# Fitting an antibody around a proline on a YjzC family protein

One proline, the second of a pair in a loop, stood out in this binding site: both chains of an antibody Fv reached it, with a valine, a tryptophan and a tyrosine. It belonged to the target, a bacterial YjzC family protein.

Target sequence: MGKAKAPTYKPGQKAPVSGQYAVVDSKGGKTGTEVTVTKGETLPPTPKSGQGFVLVDKTKHKSDE

Starting binder: VH: QVQLVQSGAEVKKPGASVKVSCKASGYTSNSLVINWVRQATGQGLEWMGWIHLIVDMMGYAQKFQGRVTMTRNTSISTAYMELSSLRSEDTAVYYCARLVGGGTSGYLDYWGQGTTVTVSS VL: QSVLTQPPSVSAAPGQKVTISCSGSSSNIGSNDVSWYQQLPGTAPKLLIYDNNKRPSGIPDRFSGSKSGTSATLGITGLQTGDEADYYCGTLPDYYTGSIVFGGGTKLTVL

Nothing was measured in a lab: every structure and outcome here was computed. Numbering runs sequentially along each chain, not by an antibody scheme. Binder residues are labelled heavy or light, and all others are the target's.

That proline was P45. At the start, heavy V33 rested on it, heavy W50 covered P45, T46 and P47, and light Y95 lay across P11, G12, P44 and P45. Heavy H52, V55 and M57 between them met T33, V35, P44 and P47, while light Y96 touched P11. The backbones of heavy G101 and G103 formed hydrogen bonds with T42 and G12, respectively. Each trial was built on and compared with the baseline, the best design up to that point.

## 1. Light Y96L

The replacement light Y96L was predicted to weaken binding. The tyrosine, in CDR-L3, had leaned on the target's P11, and with leucine the binder could not be placed reliably. Aromatic rings stack well against proline, so losing that flat face may have been the cost. The starting design remained the baseline.

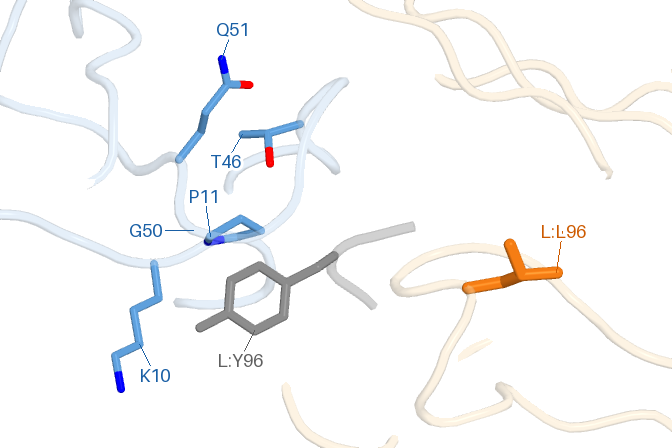
Light Y96L laid onto the earlier pose, with the old side chain gray, the new one orange and target K10, P11, T46, G50 and Q51 blue. Each close-up shows one of several predicted models, with close polar atoms joined by dashes; the description keeps to bonds found in a majority of the models.

## 2. Heavy L99E and light G98K

With heavy L99E and light G98K in place, the binder was predicted to underperform the baseline. Both original residues had only grazed P45, and the variant had no dependable pose. Charged groups may be unwelcome beside a nonpolar ring, although this trial could not divide the blame. Neither replacement was kept.

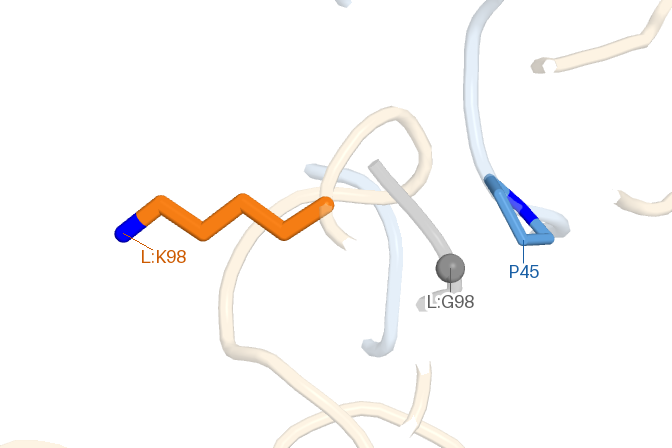
Light G98K laid onto the earlier pose, beside target P45.

## 3. Heavy M58G

Following heavy M58G, predicted binding was reduced. This CDR-H2 methionine had merely brushed P47, and the variant's placement was uncertain, so the contacts explained little. Glycine may have loosened the backbone beside heavy M57. Methionine stayed.

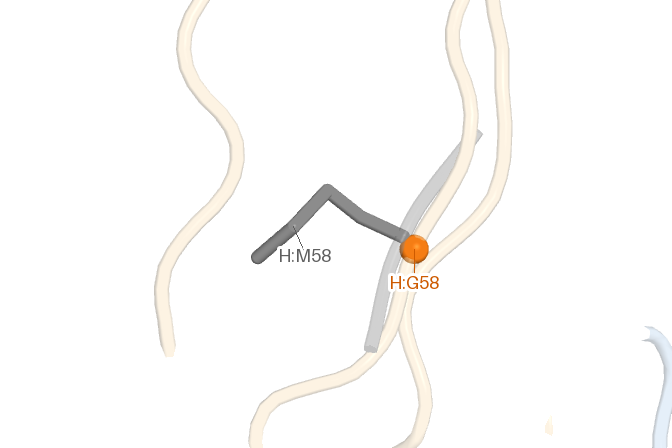
Heavy M58G, with no target residue near enough to draw.

## 4. Light P93D

Swapping in light P93D gave a weaker predicted binder. The proline had made no lasting contact with the target, and the aspartate variant yielded no trustworthy pose. Because proline restricts its backbone, it may have helped by shaping CDR-L3. The baseline stood.

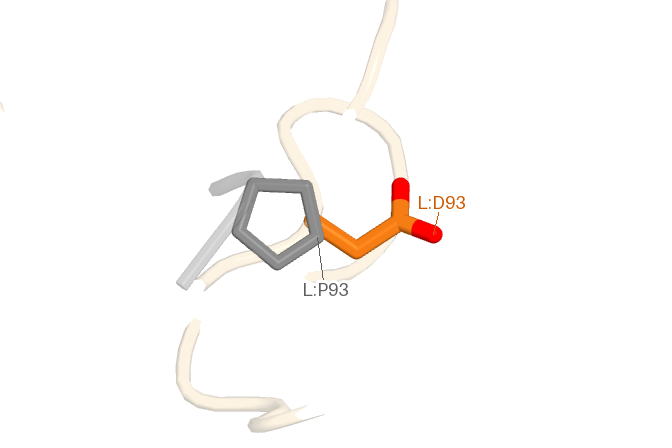
Light P93D laid onto the earlier pose, with no target residue in drawing range.

## 5. Heavy S31N

With heavy S31N, predicted affinity rose. The CDR-H1 serine had lacked a consistent partner, whereas asparagine rested against the target's P44. Heavy L99 also settled onto P45. The longer side chain plausibly closed a gap at the proline pair while keeping the position polar. This variant became the baseline.

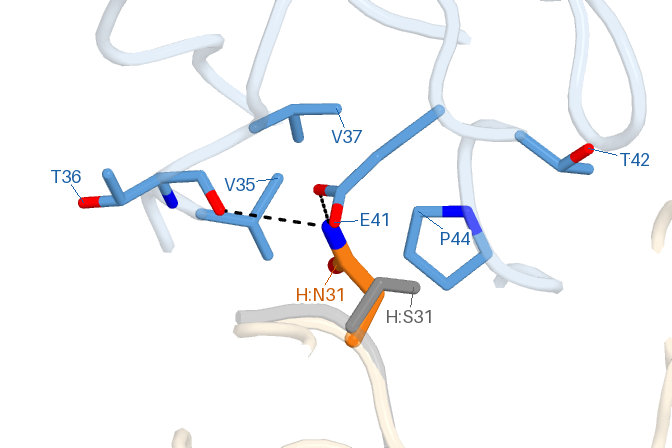
Heavy S31N among target V35, T36, V37, E41, T42 and P44.

## 6. Light Y95H

Once light Y95H was in the sequence, computed affinity was higher. The tyrosine had by then been touching P11, G12, T42, P44 and P45, yet histidine made no persistent contact. Instead, neighboring light Y96 gained contacts with G12, T42 and P44. The smaller, more polar histidine may have ceded the patch to a better-placed ring. Although heavy L99 lost its hold on P45, the replacement was carried forward.

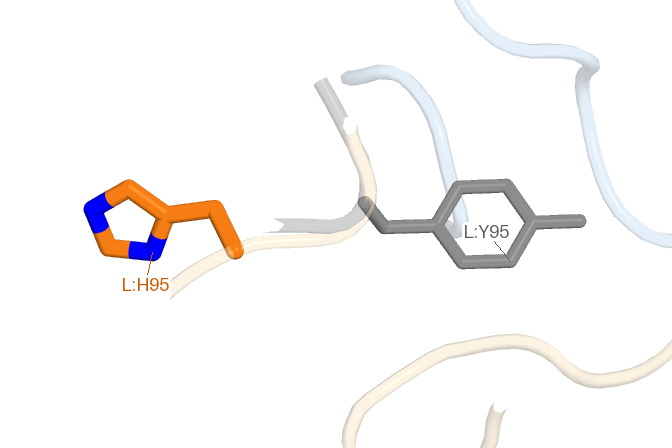
Light Y95H, with the old binder laid onto the new pose and no target residue close enough to show.

## 7. Heavy G103V and light Y96F

Together, heavy G103V and light Y96F strengthened predicted binding. In CDR-H3, valine preserved the backbone-to-backbone hydrogen bond with G12. Phenylalanine kept the tyrosine's contacts with P11, G12 and P45 but gave up T42 and P44. Valine may have stiffened a glycine-rich loop, or a ring without a hydroxyl may have suited the prolines better. Neither was tested alone, and both entered the baseline.

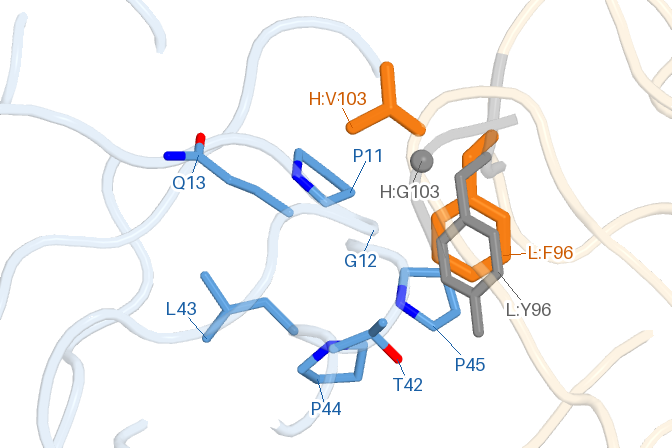
Light Y96F and heavy G103V with target P11, G12, Q13 and T42 through P45.

## 8. Heavy G101L

With heavy G101L in place, the binder appeared to match the baseline in predicted affinity. The backbone hydrogen bond to T42 survived, leucine reached P11, G12 and P45, and heavy L99 regained P45. However, heavy V55 let go of T33 and V35, and light F96 of G12. The gains and losses may have cancelled, and glycine was retained.

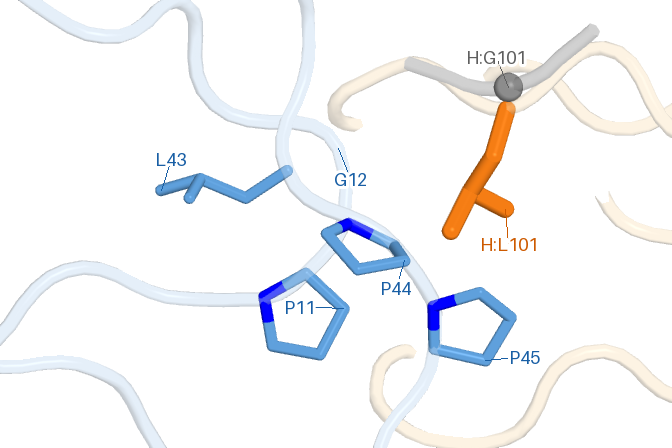
Heavy G101L near target P11, G12, L43, P44 and P45.

## 9. Heavy N31V and heavy M58F

Following heavy N31V and M58F, modelled binding was sharply reduced. Valine lost the asparagine's contact with P44, while phenylalanine, like methionine, only skimmed P47. The binder shifted and picked up contacts elsewhere, but the hydrogen bond from heavy S29 to E41 disappeared, as did the contacts of heavy N30 with T36 and heavy V55 with T33. Branched valine may have unseated CDR-H1, though phenylalanine could also have contributed. Both were dropped.

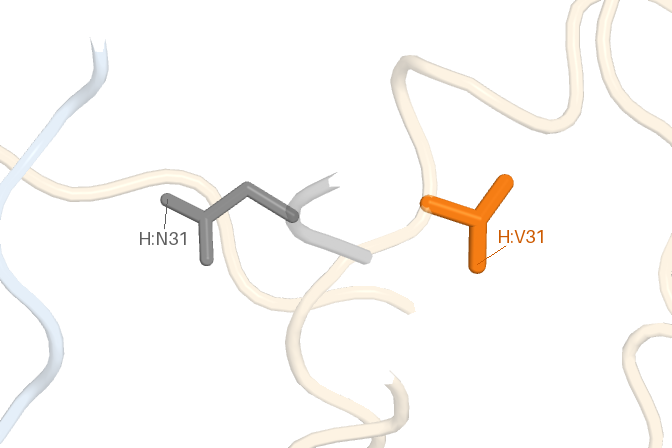
Heavy N31V, with the old binder laid onto the new pose and no target residue near enough to draw.

## 10. Heavy G101K

Swapping in heavy G101K left a design expected to bind about as well as the baseline. Lysine lay against P11 and P45 and kept the backbone bond to T42. Light F96 traded G12 and P45 for S49 and backbone hydrogen bonding to T46, while heavy V103 lost its bond to G12. As with leucine, the result suggested that this position worked mainly through its backbone. The baseline was unchanged.

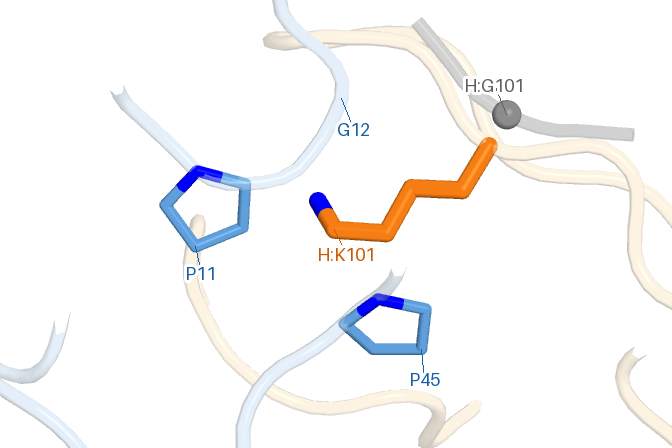
Heavy G101K beside target P11, G12 and P45.

## 11. Light G98A

With light G98A, predicted affinity fell steeply. Alanine pressed against P45, which glycine had scarcely reached, and heavy M57 and L99 gained contacts too. But light F96 lost P11 and G12, and heavy V103 lost its hydrogen bond to G12. A single methyl group may have acted as a wedge, touching the target while displacing its neighbors. Glycine stayed.

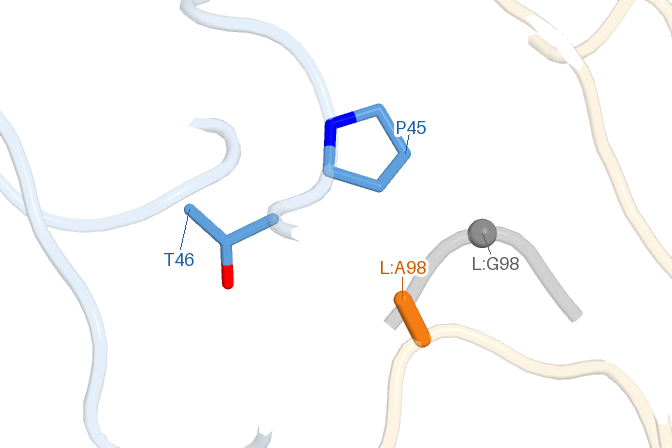
Light G98A next to target P45 and T46.

## 12. Heavy V55L

Once heavy V55L was in the sequence, expected affinity was far lower. The CDR-H2 valine had sat on T33 and V35 in a target strand, whereas leucine met V35 and P44. Despite new contacts elsewhere, heavy S29 lost its bond to E41, heavy N30 left T36 and heavy W50 left P47. The extra length probably disturbed a close fit against the strand, and the replacement was set aside.

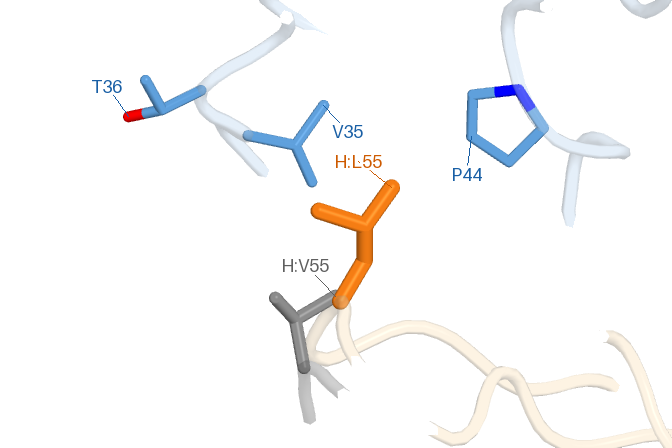
Heavy V55L with target V35, T36 and P44, the old binder laid onto the new pose.

## 13. Heavy N30T

Heavy N30T weakened the binder's predicted hold on the target. In CDR-H1, asparagine had nestled against T36. Threonine instead formed a hydrogen bond to that residue's backbone, and heavy V55 lost touch with T33. The new bond apparently did not repay the lost packing, perhaps because surface hydrogen bonds compete with water. Asparagine was kept.

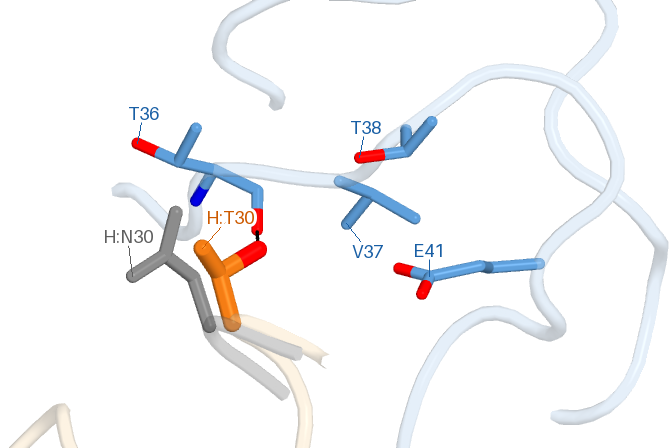
Heavy N30T near target T36, V37, T38 and E41.

## 14. Heavy G102I

With heavy G102I in place, the binder was predicted to fall far short of the baseline. This CDR-H3 glycine had made only glancing contact with G12 and T42, and the variant could not be positioned with confidence. The loop may have needed glycine's small size or its unusual backbone angles, neither of which isoleucine offers. The baseline held.

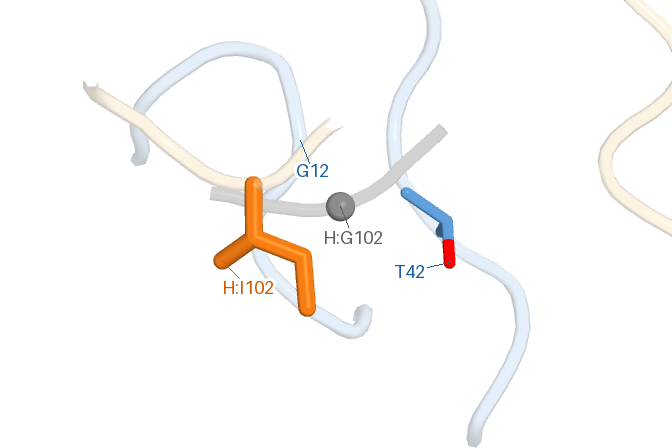
Heavy G102I beside target G12 and T42.

## 15. Heavy V33W

Following heavy V33W, computed binding was greatly reduced. The CDR-H1 valine had sat directly against P45, and no reliable pose emerged with tryptophan. Although aromatic rings often suit proline, heavy W50 and light F96 already bordered this one, probably leaving too little room. Valine remained.

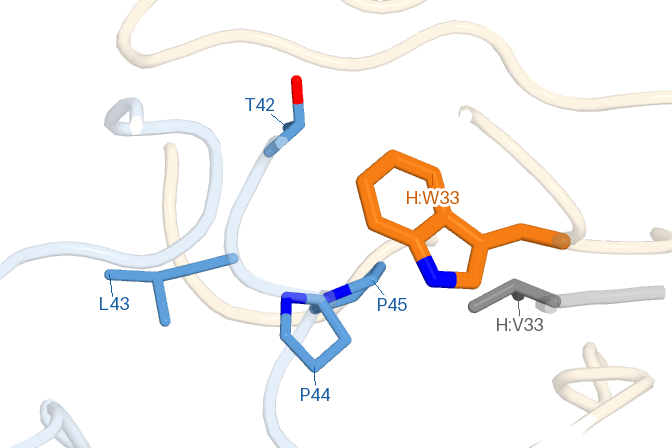
Heavy V33W with target T42, L43, P44 and P45.

## What this target wants from a binder

The best design was that of trial 7, with predicted binding far better than at the start and a confidently modelled interface. It carried heavy S31N and G103V with light Y95H and Y96F.

Final binder: VH: QVQLVQSGAEVKKPGASVKVSCKASGYTSNNLVINWVRQATGQGLEWMGWIHLIVDMMGYAQKFQGRVTMTRNTSISTAYMELSSLRSEDTAVYYCARLVGGVTSGYLDYWGQGTTVTVSS VL: QSVLTQPPSVSAAPGQKVTISCSGSSSNIGSNDVSWYQQLPGTAPKLLIYDNNKRPSGIPDRFSGSKSGTSATLGITGLQTGDEADYYCGTLPDHFTGSIVFGGGTKLTVL

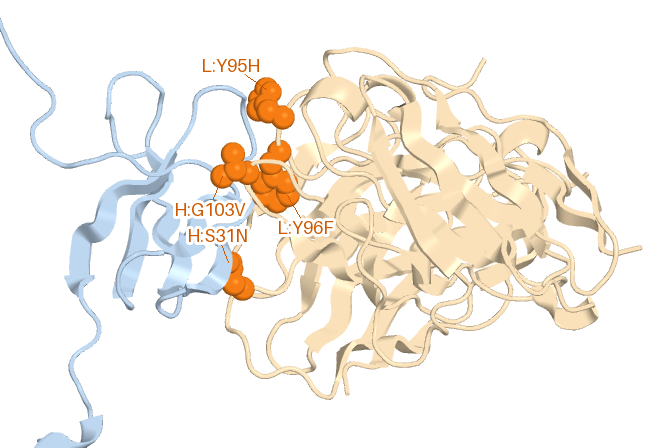
The final complex, with the target pale blue, the binder pale orange and side chains that differ from the start as orange spheres.

The predictions favored a close, largely nonpolar fit around the target's prolines. Aromatic rings at heavy 50 and light 96 covered P45 through P47 and P11, while compact valines at heavy 33 and 55 met P45 and the strand at T33 and V35. Heavy H52 and M57 added contact with P44, though like heavy W50 they were never varied. At light 95, a histidine that stood back was preferred to a tyrosine that touched the target.

The favored polar contacts came from asparagines at heavy 30 and 31, against T36 and P44, and from the hydrogen bond between heavy S29 and E41. CDR-H3 held T42 and G12 through its backbone, with heavy 101 accepting leucine or lysine to no clear benefit.

The predictions argued against enlarging heavy V33 or V55, putting side chains on heavy G102 or light G98, or giving up the ring at light 96. They also favored leaving light P93 and heavy M58 alone, even though these made little or no contact. Above all, they favored side chains small enough to leave their neighbors' contacts intact.